Side-chain replacements in an antibody Fv directed at TIM50

The target was the FCP1 homology domain of mitochondrial import inner membrane translocase subunit TIM50 from Gibberella zeae.

Target sequence: TFERPYTLCLSLDDLLIHSEWTREHGWRIAKRPGVDYFIRYLSQYYELVLFTTTPYATGEPVMRKLDPFRLILWPLYREATKFEDGEIVKDLSYLNRDLSKVIIIDTKAKHVRNQPDNAIILDPWKGDKDDKNLVNLIPFLEYI

Starting Fv, with heavy (H:) and light (L:) chains each numbered sequentially: VH: QVQLVQSGAEVKKPGASVKVSCKASGYSYTLGELSWVRQAPGQGLEWMGVINNRGNKIYAQKLQGRVTMTTDTSTSTAYMELRSLRSDDTAVYYCAREELFAFHVWGQGTTVTVSS VL: DIQMTQSPSSLSASVGDRVTITCRASEDINIVLSWYQQKPGKAPKLLIYAADNLNTGVPSRFSGSGSGTDFTLTISSLQPEDFATYYCQQLTLLLTFGQGTKLEIK

A model of the two together, with the target as the first chain:
Amino acid sequence: TFERPYTLCLSLDDLLIHSEWTREHGWRIAKRPGVDYFIRYLSQYYELVLFTTTPYATGEPVMRKLDPFRLILWPLYREATKFEDGEIVKDLSYLNRDLSKVIIIDTKAKHVRNQPDNAIILDPWKGDKDDKNLVNLIPFLEYI
Amino acid sequence: QVQLVQSGAEVKKPGASVKVSCKASGYSYTLGELSWVRQAPGQGLEWMGVINNRGNKIYAQKLQGRVTMTTDTSTSTAYMELRSLRSDDTAVYYCAREELFAFHVWGQGTTVTVSS
Amino acid sequence: DIQMTQSPSSLSASVGDRVTITCRASEDINIVLSWYQQKPGKAPKLLIYAADNLNTGVPSRFSGSGSGTDFTLTISSLQPEDFATYYCQQLTLLLTFGQGTKLEIK
Repeated sequence: TFERPYTLCLSLDDLLIHSEWTREHGWRIAKRPGVDYFIRYLSQYYELVLFTTTPYATGEPVMRKLDPFRLILWPLYREATKFEDGEIVKDLSYLNRDLSKVIIIDTKAKHVRNQPDNAIILDPWKGDKDDKNLVNLIPFLEYI
Repeated sequence: QVQLVQSGAEVKKPGASVKVSCKASGYSYTLGELSWVRQAPGQGLEWMGVINNRGNKIYAQKLQGRVTMTTDTSTSTAYMELRSLRSDDTAVYYCAREELFAFHVWGQGTTVTVSS
Repeated sequence: DIQMTQSPSSLSASVGDRVTITCRASEDINIVLSWYQQKPGKAPKLLIYAADNLNTGVPSRFSGSGSGTDFTLTISSLQPEDFATYYCQQLTLLLTFGQGTKLEIK
């Protein structure tokens, strides 16, 4: 029986990675602990979409390294966002999907203000190597 | 409870191909996220690749280009085909289903012998 | 490419001994690690998942610990049926196994 899967939209900065500028090494990007497993395991349950405020030119090279097997097939960068009332908005109506089957995970509620009921808002990850919050979210997302 | 039942032993010549099947049955009829693992005689376990029910595939880099993993959801059967066989492909080939951070269910194994 | 290194490669121990097997990942794998027992001629059997969770039906003498890169499997009081080869596995992206630890009981 054909049925469309749920769509899981993921932010990039401070959700999957954390970026820092240093004088000695320039930009340093750290992967959030468990992110590889998070993406791989959830790809069986969701259509994975990247929805980030990072510009294409900056984000595409990062995603090529982070997701080398292209399990996140639909990358949406800053160029796909709207600008409303002085704020960047990730408008889920752009996806042309049944919104009752769309979830977006972000760290900034203001970016998802057009569909707040579809959002899971997490604290931003700032590079803590002992973080387990991404991995601990997996059973919840599997249950949905 | 899920059971994974694999096809029988195979004897092949170098240069040939082999296709091993893995059928899921029991409580859950879906294949889920299924991996293939092989073990050469006297050696450790070697992960070959994974396929899920949405068709996403990741192959071990060593085997890229020689391995194809497929599923047939109507029969709850997964297949692993290894081409251009060499004598060092002689091994027991297992399928295993991933749940909760581990391979919880394993097939019984399929012995593939490659000899000239 | 994440390499999993087990230590020791083999060991001999007596019934009743406390046995410790270690596994080290070349990169941080958080808690995404499992332990398996394999007896000759049989498929591997899951012991521990997510670093420290005991699988259903596995005796309580088995335990796991660790996170990040350093992990340990412990058998608190070795039994004759524990004679086997033990493997760790990381399951992040390329689901690699350690090389195995052969446990012989003497």

All structures and binding outcomes described here came from computed predictions, not from measurement.

The first variant combined H:F101->M in CDR-H3 with L:L91->W in CDR-L3, and was predicted to be strongly deleterious. In the parent, the best design so far, H:F101 lay against target Y37 and V135 and hydrogen-bonded to Y37 through its backbone, while the backbone of L:L91 bonded to target R40. The variant could not be placed reliably on the target. Either the loss of the aromatic ring or the bulk of tryptophan could have been responsible, and both were discarded.

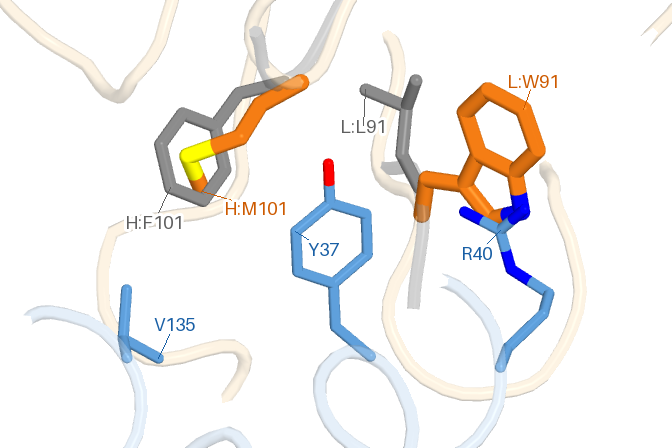
H:F101->M and L:L91->W laid onto the parent's pose near target Y37, R40 and V135, with old side chains gray, new ones orange and target residues blue. Only one of the repeated predictions is pictured each time, with dashes for its possible hydrogen bonds; the text counts only contacts that most of the models share.

H:E99->N, in CDR-H3, was predicted to be neutral. The glutamate only grazed target Y41, and the asparagine grazed Y37 and Y41. Although H:E33 and H:R54 gained contacts elsewhere, the charge at this position seemed to matter little, and the parent was retained.

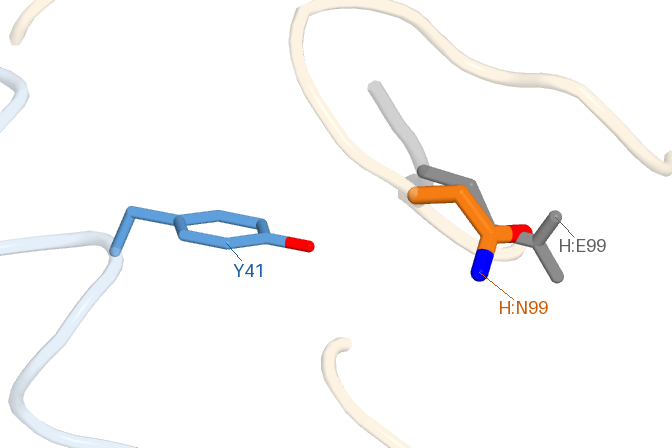
H:E99->N beside target Y41.

With H:N53->K and H:N56->Q together in CDR-H2, computed binding went up. H:N53 had hardly reached target Q44, whereas the lysine rested against it and hydrogen-bonded to Y45. The glutamine preserved the contact with target L71 and added a hydrogen bond to S43, and H:E33 gained one to Q44. The longer side chains probably reached this polar stretch of helix more easily, although neither replacement could be credited alone. This variant became the parent.

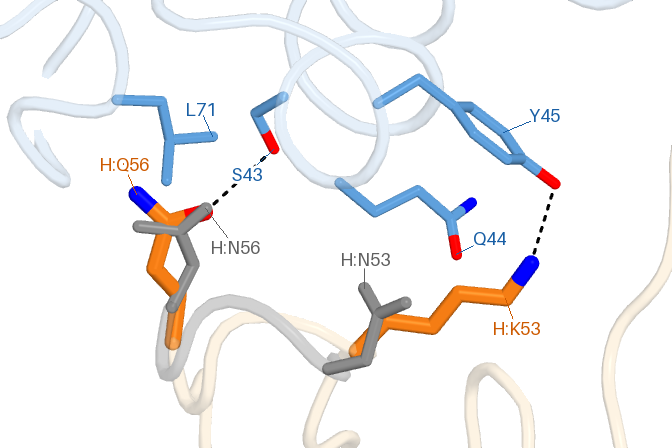
H:N53->K and H:N56->Q with target S43, Q44, Y45 and L71.

L:N30->D, in CDR-L1, was expected to hurt binding and was not kept. The asparagine had hydrogen-bonded to the backbone of target D131, while the aspartate only lay against P33. Aspartate lacks the amide's hydrogen-bond donor and brings negative charge near an acidic residue, either of which could explain the loss.

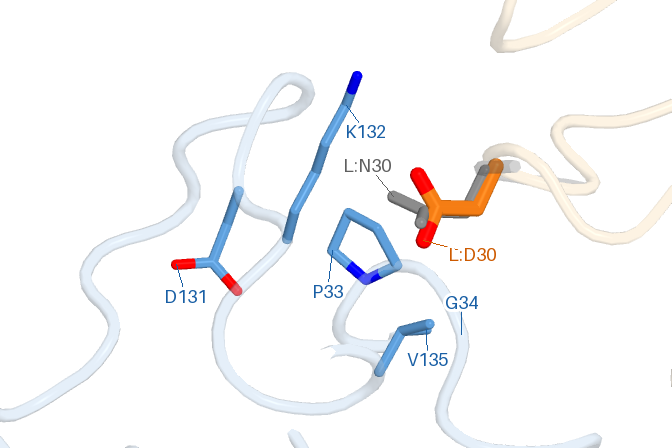
L:N30->D among target P33, G34, D131, K132 and V135.

Repeated on the new parent, H:E99->N was predicted to be harmless but brought no gain, and was again left out. Marginal contact with target Y37 and Y41 shrank to Y41 alone. The hydrogen bond from H:K53 to target Y45 also disappeared, which suggested that this bond was not essential.

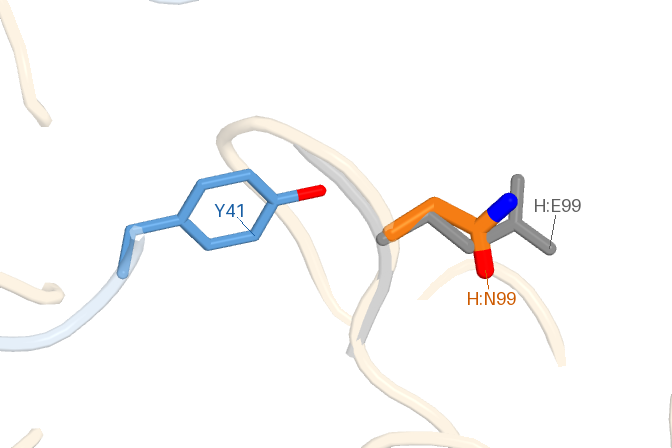
H:E99->N in the new parent, next to target Y41.

Computed binding went down with H:N52->Y in CDR-H2. The asparagine had sat against target Q44, but the tyrosine met R40 and L71 instead. H:R54 lost its contact with target Q44 and its hydrogen bond to the S43 backbone, and H:K53 lost its bond to Y45. The large ring may have displaced the loop, at a cost that new contacts from H:E98 to target Y37 and Y41 did not repay. The asparagine stayed.

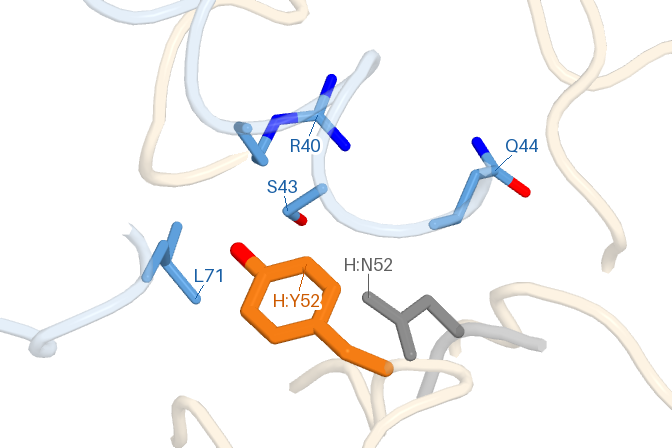
H:N52->Y with target R40, S43, Q44 and L71.

H:F101->V was predicted to be very harmful. Valine kept the contact and backbone hydrogen bond with target Y37 but did not reach V135. The neighboring H:L100 lost its packing against target Y37 and Y41, and H:K53 its bond to Y45, while H:E33 and H:E98 gained contacts. A short, branched side chain apparently could not support the fit of CDR-H3 as the ring had, so the parent stood.

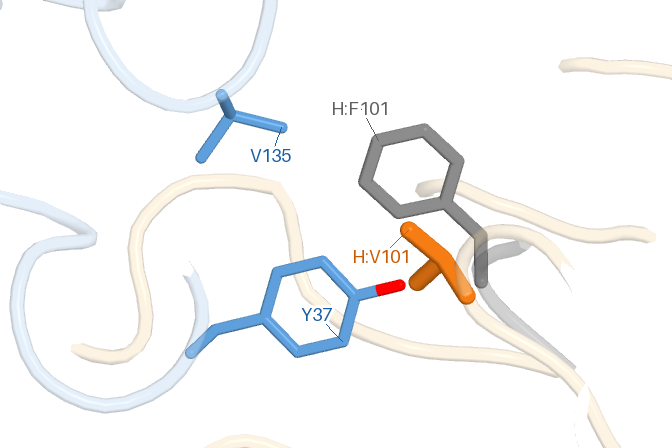
H:F101->V near target Y37 and V135.

At the same position, H:F101->E was also predicted to be strongly deleterious and was rejected. No dependable model of the complex emerged, so the new contacts were unknown. A carboxylate would presumably be poorly accommodated where phenylalanine had covered the largely nonpolar surface of target Y37 and V135.

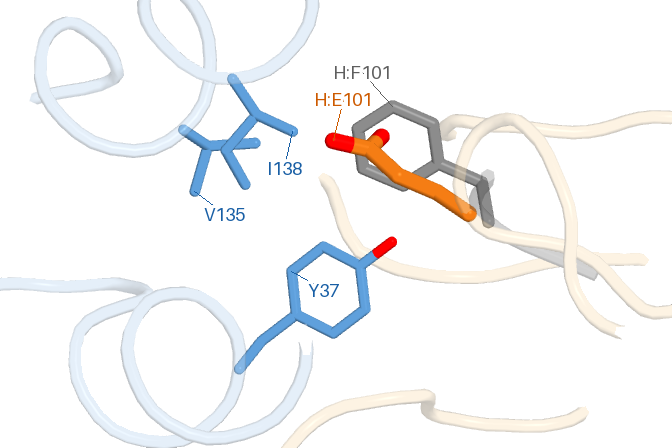
H:F101->E with target Y37, V135 and I138.

L:T92->I, in CDR-L3, sent computed binding sharply down, and the threonine was kept. L:T92 had hydrogen-bonded to target R40 through its backbone, whereas the variant's binding mode was uncertain. Since isoleucine offers the same backbone groups, that contact did not explain the result. The small size or hydroxyl of threonine may have mattered to the loop's shape.

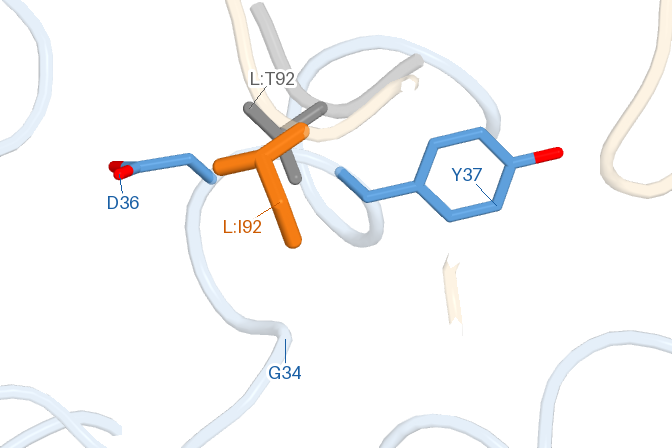
L:T92->I near target G34, D36 and Y37.

H:E33->M, in CDR-H1, was predicted to be beneficial. The glutamate had formed a salt bridge with target R40 and had both touched and hydrogen-bonded to Q44. Methionine gave up the polar bonds and nestled against target Y41 and Q44, while H:K53 gained packing against Y45. Because H:E98 still paired with target R40, a flexible nonpolar side chain beside the Y41 ring was plausibly worth more than another carboxylate, which is costly to shield from water. This variant became the parent.

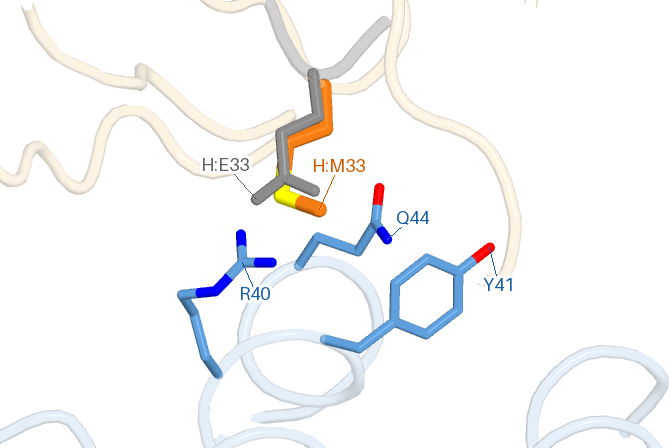
H:E33->M with target R40, Y41 and Q44.

L:D28->E, in CDR-L1, left computed binding essentially unchanged and was not adopted. Both acidic side chains merely brushed target P33 and K129, and the extra length produced no salt bridge with the lysine.

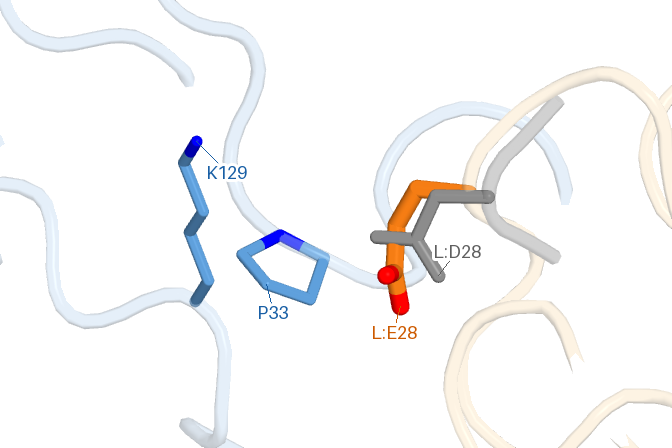
L:D28->E near target P33 and K129.

H:Q56->Y was expected neither to help nor to hurt. Tyrosine maintained the contact with target L71 and exchanged the hydrogen bond to S43 for packing against that residue. The ring may have compensated for the bond, or the bond may have contributed little. The parent kept its glutamine.

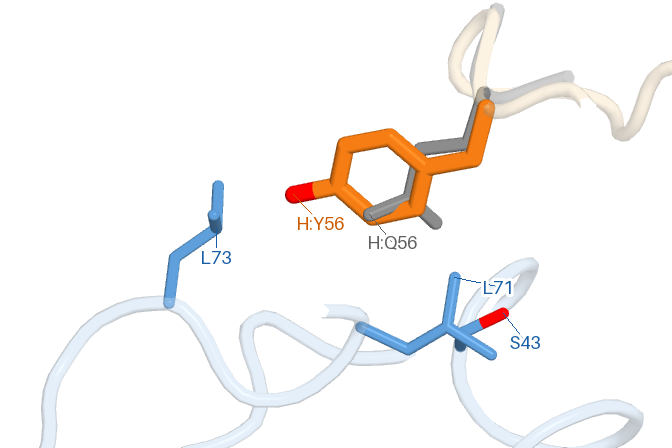
H:Q56->Y with target S43, L71 and L73.

L:D28->L was predicted to be neutral and was not carried forward. Leucine leaned against target K129, which the aspartate had only skimmed along with P33. Taken with the glutamate variant, this suggested a peripheral position where neither charge nor added packing counted for much.

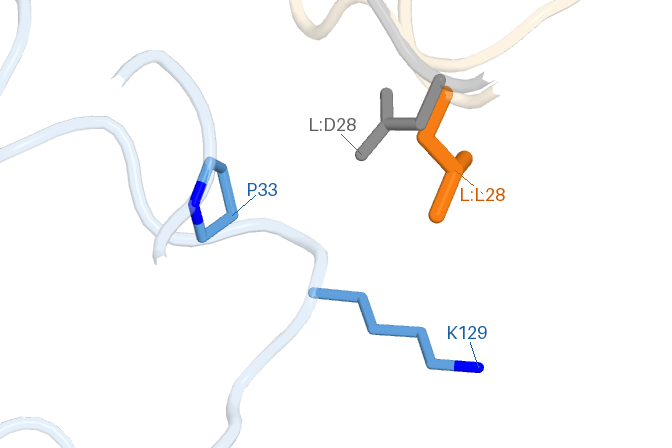
L:D28->L near target P33 and K129.

The pairing of H:L100->G with H:F101->L was predicted to be severely harmful. H:L100 had filled a hydrophobic patch formed by target Y37, Y41, I138 and P139, and had bonded to Y41 through its backbone. Glycine made backbone hydrogen bonds to Y37 and Y41 but had no side chain to occupy the patch. Leucine at H:101 still touched target Y37 but lost the backbone bond to it, and L:I31 lost contact with target K132. Reduced nonpolar packing was a likely cause, though the cost could not be divided between the replacements. Neither was kept.

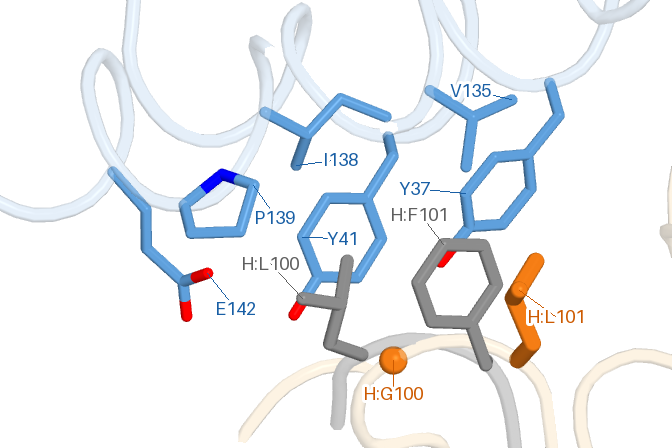
H:L100->G and H:F101->L among target Y37, Y41, V135, I138, P139 and E142.

The best design overall therefore carried H:E33->M, H:N53->K and H:N56->Q. Its computed binding was far above that of the starting Fv, and its interface was modelled with confidence.

Final sequence: VH: QVQLVQSGAEVKKPGASVKVSCKASGYSYTLGMLSWVRQAPGQGLEWMGVINKRGQKIYAQKLQGRVTMTTDTSTSTAYMELRSLRSDDTAVYYCAREELFAFHVWGQGTTVTVSS VL: DIQMTQSPSSLSASVGDRVTITCRASEDINIVLSWYQQKPGKAPKLLIYAADNLNTGVPSRFSGSGSGTDFTLTISSLQPEDFATYYCQQLTLLLTFGQGTKLEIK

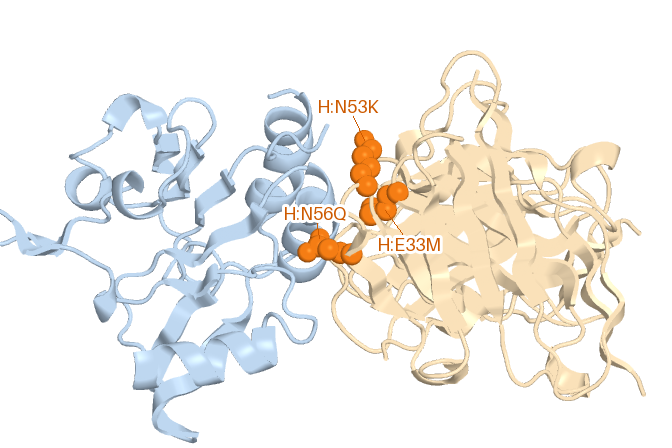
The whole final complex, with the target pale blue, the binder pale orange and the side chains that differ from the start as orange spheres.

The predictions favored a binder that covered target Y37 and Y41 with nonpolar side chains: phenylalanine at H:101, methionine at H:33 and, although it was never replaced alone, leucine at H:100. Target R40 was held by the acidic H:E98 and the backbones of L:L91 and L:T92, while L:L93, L:L94 and H:I58 lay against target F69, though the side chains at H:98, L:93, L:94 and H:58 were not varied. Along target S43 to Y45, the predictions preferred a small residue at H:52 and the longer lysine and glutamine pair at H:53 and H:56, with tyrosine also tolerated at H:56. Near target D131 they favored a neutral hydrogen-bond donor at L:30. H:99 and L:28 were indifferent to the replacements tried. The changes to avoid, on these predictions, were a smaller or charged residue at H:101, a bulky ring at H:52, isoleucine at L:92 and aspartate at L:30.